# Side-chain changes in a nanobody against glutamyl-tRNA amidotransferase

The binder covers a helical stretch and the following loop of a glutamyl-tRNA amidotransferase from Acidobacteriota, whose sequence here may be a single domain. This surface begins with basic and polar side chains, then mixes hydrophobic residues with glutamates as it nears the loop. All structures and binding effects described here are computed, not measured.

Target sequence: MNLAEKIQSDLVEAMRAKDELRLSVLRGIKSAIKLKEVEKIRTLDESETIQILQTLVKQRKESIEQFTKGNRPELAAKETKELGIIESYLPRGATEAEMDAAISKAIAETAANSMKQMGAVVKAAKSALQGKTVDGKILSDRVREHLSKLG

Starting nanobody: EVQLVESGGGLVRAGGSLRLSCAASLRISSGIERVMGWFRQDPGKEREFVAAIDMDEGITSYPDSVKGRFTISKDNARNAVYLQMNNLKPEDTAVYYCAVLLRDIRAGRWDHYWGQGTQVTVSS

Residues are numbered sequentially along each chain, not by an antibody scheme. At the outset, acidic residues in the binder's CDR1 and CDR2 loops meet target Arg27, Lys30 and Lys34, while CDR3 and the framework cover target Glu37, Val38, Glu39 and Ile41. Each variant is made from the best design so far, called the parent, and compared with it.

1. D54E lengthens binder Asp54 in CDR2, which hydrogen-bonds to target Ser31 and forms a salt bridge with Lys34. Per the model, D54E probably impairs recognition of the target, and the parent stays. No reliable bound structure emerges. Since glutamate keeps the charge, its extra methylene may put the carboxylate out of register with its partners.

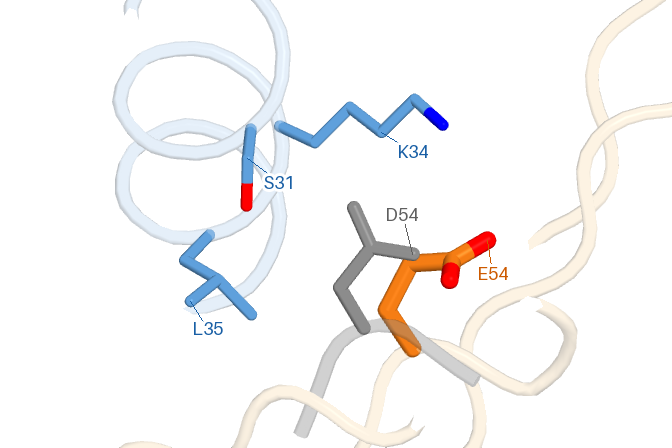
D54E beside target Ser31, Lys34 and Leu35, with the old side chain in gray, the new one in orange and target residues in blue. Here and below, any dashes link polar atoms that lie close in one sampled model; the discussion ignores those that don't recur across predictions.

2. A52D puts a charge at binder Ala52 in CDR2, which only grazes target Leu35 and Val38. Relative to the parent, A52D probably binds worse, so it is dropped. The model cannot place this variant with confidence. A carboxylate next to these hydrophobic residues would plausibly shed water without finding a polar partner.

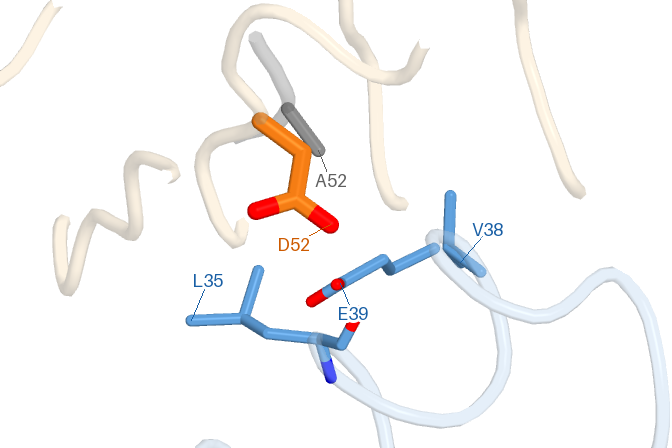
A52D with target Leu35, Val38 and Glu39.

3. W110R replaces binder Trp110 in CDR3, which rests against target Lys34 and hydrogen-bonds to Glu37. By the model's reckoning, this variant is a stronger binder than the parent, and it takes over that role. Arg110 forms a salt bridge with target Glu37 and reaches Thr43. Binder Val35 and Arg103 also gain contact with target Lys34, and binder Phe39 with target Glu39. A flexible, positive side chain may suit the acidic end of the helix and let its neighbors settle closer.

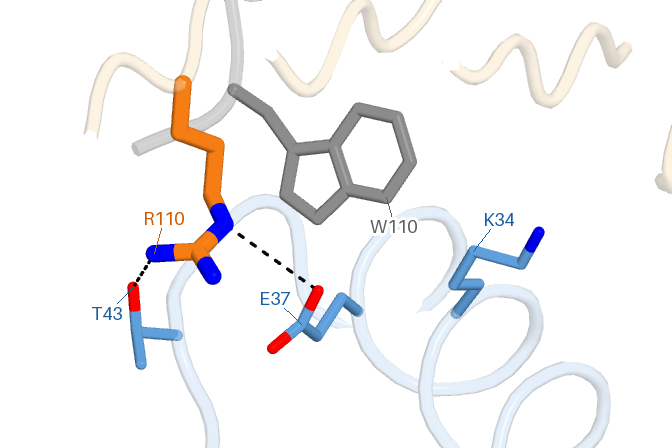
W110R with target Lys34, Glu37 and Thr43.

4. D54N swaps an amide for the carboxylate of binder Asp54, the partner of target Ser31 and Lys34. Assessed against the target, the variant shows a large predicted loss in affinity and is discarded. Its placement on the target is uncertain. Asparagine is similar in size and can still hydrogen-bond, which suggests that the negative charge matters here.

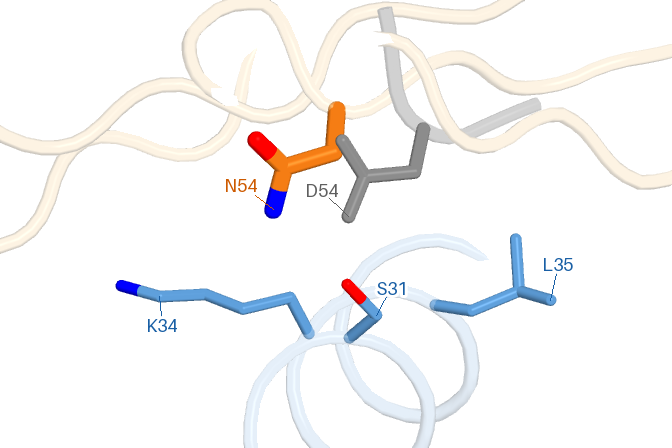
D54N with target Ser31, Lys34 and Leu35.

5. H112Q changes binder His112 in CDR3, whose ring lies against target Ile41. In silico, H112Q should raise affinity for the target, and it joins W110R in the parent. Gln112 hydrogen-bonds to the backbone of target Val38. Carbonyls near the end of a helix often lack partners within it, and a flexible amide may reach one more easily than a ring does.

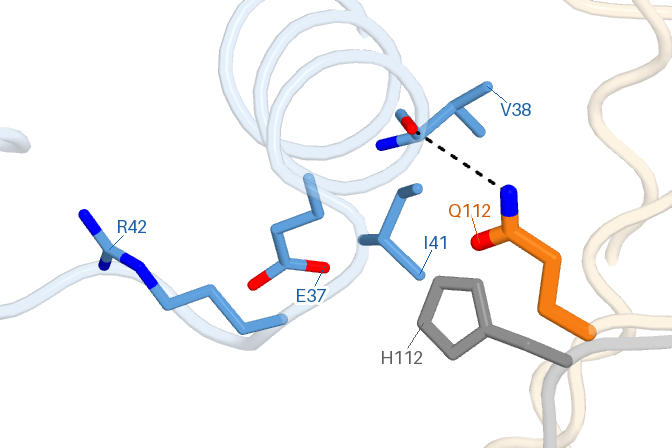
H112Q with target Glu37, Val38, Ile41 and Arg42.

6. I53G removes the side chain of binder Ile53 in CDR2, which has only marginal contact with target Leu35. The variant is predicted to bind much less strongly, so Ile53 stays. There is no dependable model of the complex, and so faint a contact does not explain the loss. Isoleucine may support the loop that presents binder Asp54, whereas glycine would loosen it.

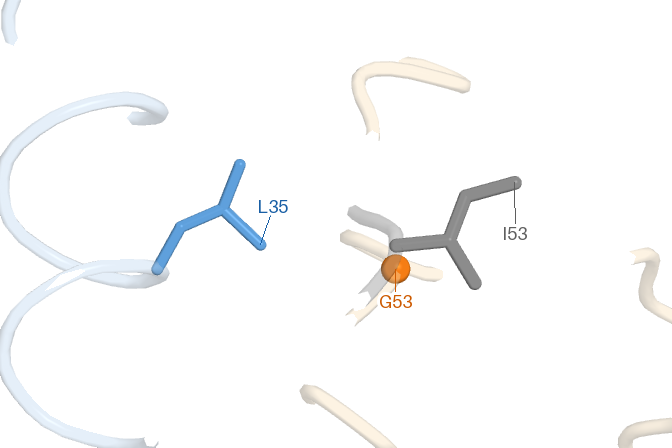
I53G with target Leu35.

7. L101M alters binder Leu101 in CDR3, which sits against target Val38. Per the model, L101M probably enhances recognition of the target, and it is carried forward with W110R and H112Q. Met101 keeps the contact with target Val38 and adds Lys34, while binder Gln112 now meets target Ile41. The longer, unbranched side chain seems able to reach the hydrocarbon portion of the lysine without leaving the valine.

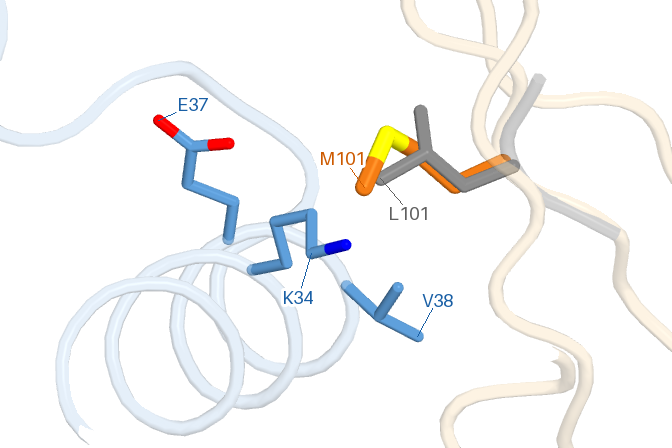
L101M with target Lys34, Glu37 and Val38.

8. D54I places a branched hydrocarbon where binder Asp54 makes its polar bonds to target Ser31 and Lys34. Relative to the parent, D54I is expected to bind worse and is not kept. Ile54 lies against target Ser31, Lys34 and Leu35. Binder Glu57 takes over the hydrogen bond and salt bridge but loses its packing against target Arg27 and Ser31, and binder Ile59 leaves target Leu35. This rearrangement apparently falls short of replacing the aspartate.

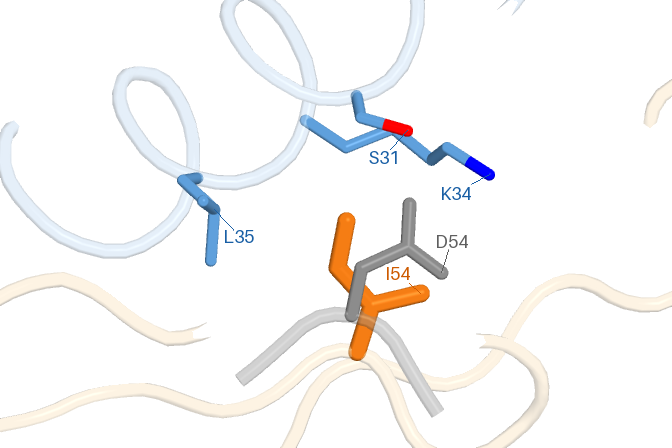
D54I with target Ser31, Lys34 and Leu35.

9. R103F puts an aromatic ring in place of binder Arg103 in CDR3, which forms a salt bridge with target Glu37. By the model's reckoning, the variant is about as good a binder as the parent, which is retained. Phe103 contacts target Lys34 and Val38, and binder Arg110, no longer paired with target Glu37 in the parent, regains that bridge. However, binder Glu33 and Met101 lose packing against target Lys34, as does binder Phe39 against target Glu39. The gains and losses appear to cancel.

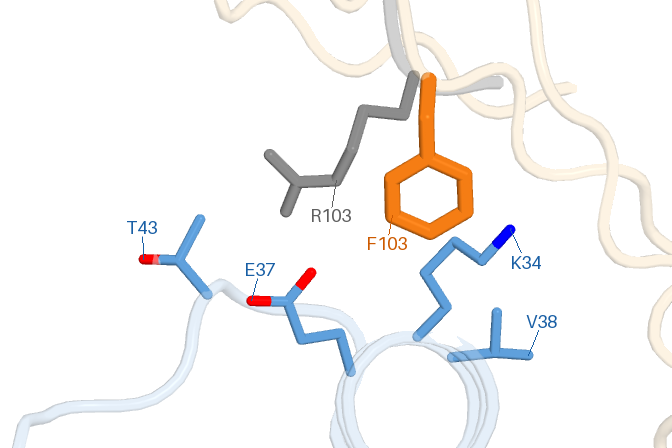
R103F with target Lys34, Glu37, Val38 and Thr43.

10. S61G strips the side chain from binder Ser61 in CDR2, which touches target Leu35. The computed result is a loss in affinity, and the parent stands. Gly61 scarcely reaches that leucine, although binder Ile59 gains contact with target Ser31. Thinner coverage of the leucine and a more flexible backbone could both contribute.

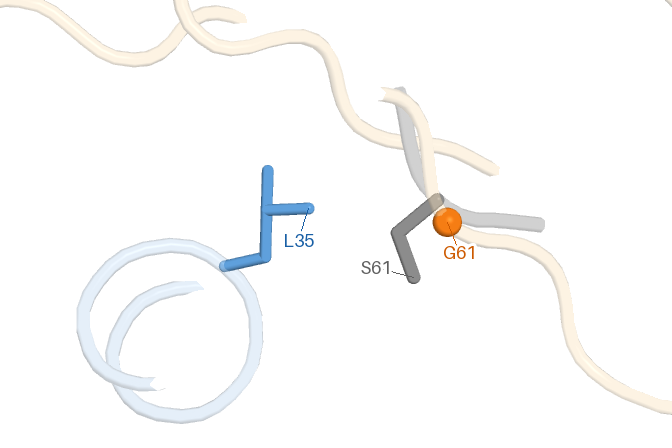
S61G with target Leu35.

11. D54N is now made in the parent that also carries H112Q and L101M, where binder Asp54 still engages target Ser31 and Lys34. In silico, the change should lower affinity sharply, and Asp54 remains. Again no trustworthy complex is obtained. The added CDR3 contacts do not seem to relieve the need for a charge at this position.

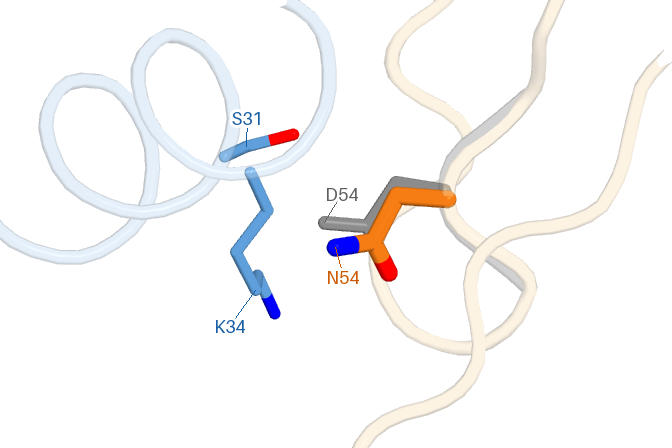
D54N, with the variant laid onto the earlier design's pose, beside target Ser31 and Lys34.

12. Q112H restores histidine at binder Gln112, which hydrogen-bonds to the backbone of target Val38 and nestles against Val38 and Ile41. The variant is predicted to bind less strongly, so glutamine is kept. His112 lacks the hydrogen bond and only brushes target Ile41, and binder Arg110 loses touch with target Thr43. The reversal supports the idea that the amide anchors this part of CDR3.

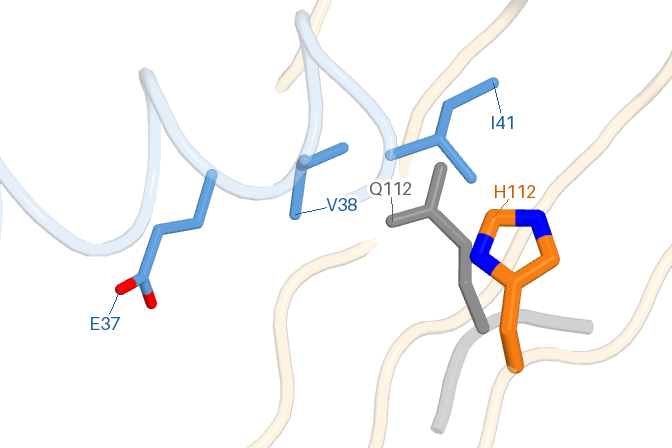
Q112H with target Glu37, Val38 and Ile41.

13. I59V shortens binder Ile59, a CDR2 residue that leans on target Leu35. Per the model, I59V probably leaves recognition of the target about the same, and the parent is unchanged. Val59 still meets target Leu35 and also touches Ser31, which binder Glu57 no longer contacts. Either branched side chain seems sufficient to cover the leucine.

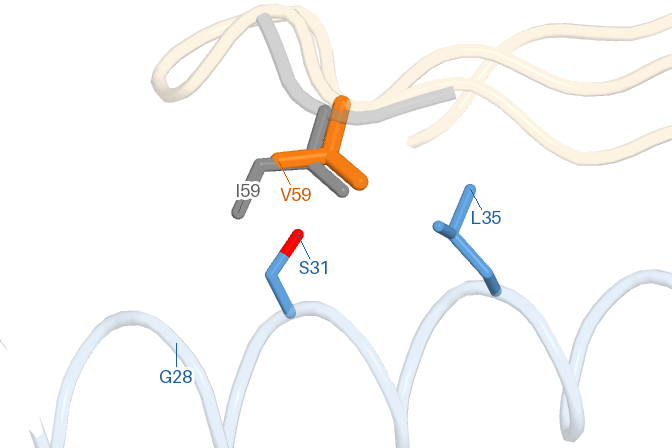
I59V with target Gly28, Ser31 and Leu35.

14. R110L substitutes leucine for binder Arg110, which in this parent lies along target Ile41, Arg42 and Thr43. Relative to the parent, R110L is expected to bind far worse and is set aside. Leu110 keeps target Arg42 and Thr43 but not Ile41. Binder Ala52 gains contact with target Val38, yet target Lys34 loses its salt bridge to binder Glu33 and its contact with Met101, and binder Phe39 parts from target Glu39. Arginine's reach and charge may help seat the whole binder, even without a direct salt bridge.

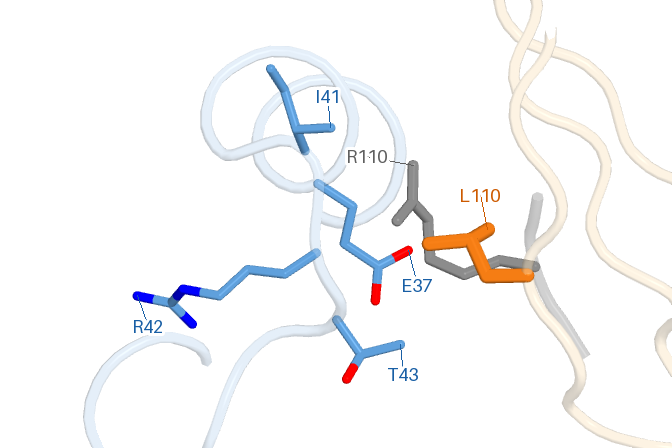
R110L with target Glu37, Ile41, Arg42 and Thr43.

15. V35L enlarges binder Val35 in CDR1, which fits against target Lys34 and Val38. By the model's reckoning, the variant is a much weaker binder than the parent, so valine stays. The new leucine additionally touches target Leu35, and binder Arg110 pairs with target Glu37. Meanwhile, binder Phe39, Met101 and Arg110 lose contact with target Glu39, Lys34 and Thr43, respectively. Extra bulk at this central position may wedge the surrounding surfaces apart.

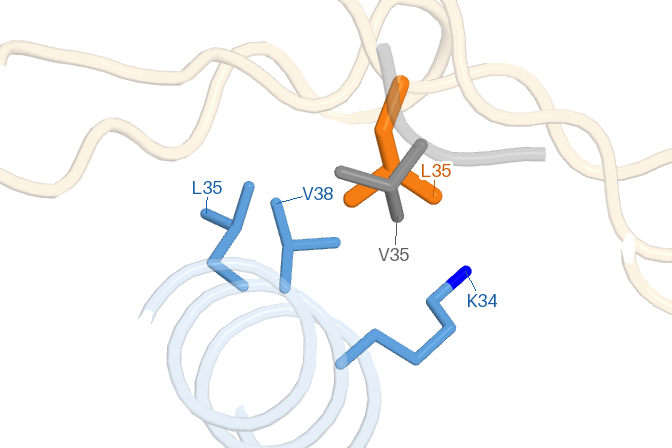
V35L with target Lys34, Leu35 and Val38.

The best design overall carries L101M, W110R and H112Q, all in CDR3. It is predicted to bind far better than the starting nanobody, and its interface is modelled with confidence.

Final nanobody: EVQLVESGGGLVRAGGSLRLSCAASLRISSGIERVMGWFRQDPGKEREFVAAIDMDEGITSYPDSVKGRFTISKDNARNAVYLQMNNLKPEDTAVYYCAVMLRDIRAGRRDQYWGQGTQVTVSS

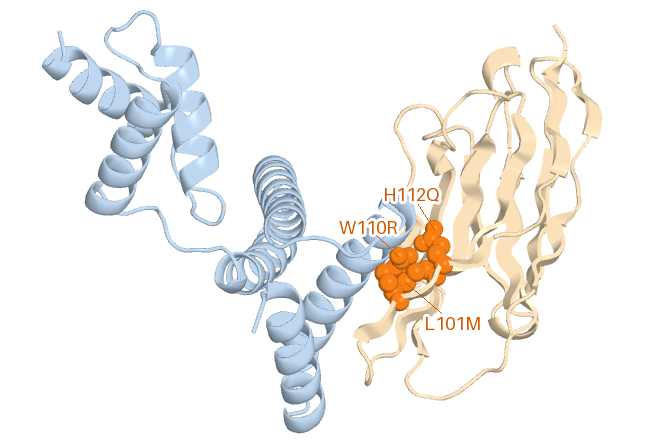
The whole final complex, with the target in pale blue, the binder in pale orange and the side chains that differ from the start as orange spheres.

At the basic end of the target helix, the predictions favor acidic binder residues: Glu33 for target Lys30 and Lys34, and the short carboxylate of Asp54 for target Ser31 and Lys34. Around target Leu35 and Val38, they favor closely fitted binder side chains, namely compact Val35, flexible Met101, small Ser61 and either isoleucine or valine at 59. Toward the loop, they favor a long, positive side chain at binder position 110 and an amide at 112 that reaches the target backbone, with framework Phe39 and Trp114 covering target Ile41. Binder position 103 accepts arginine or phenylalanine.

On the binder, the predictions argue against lengthening or neutralizing Asp54, and against aspartate at 52, glycine at 53 or 61, and leucine at 35 or 110.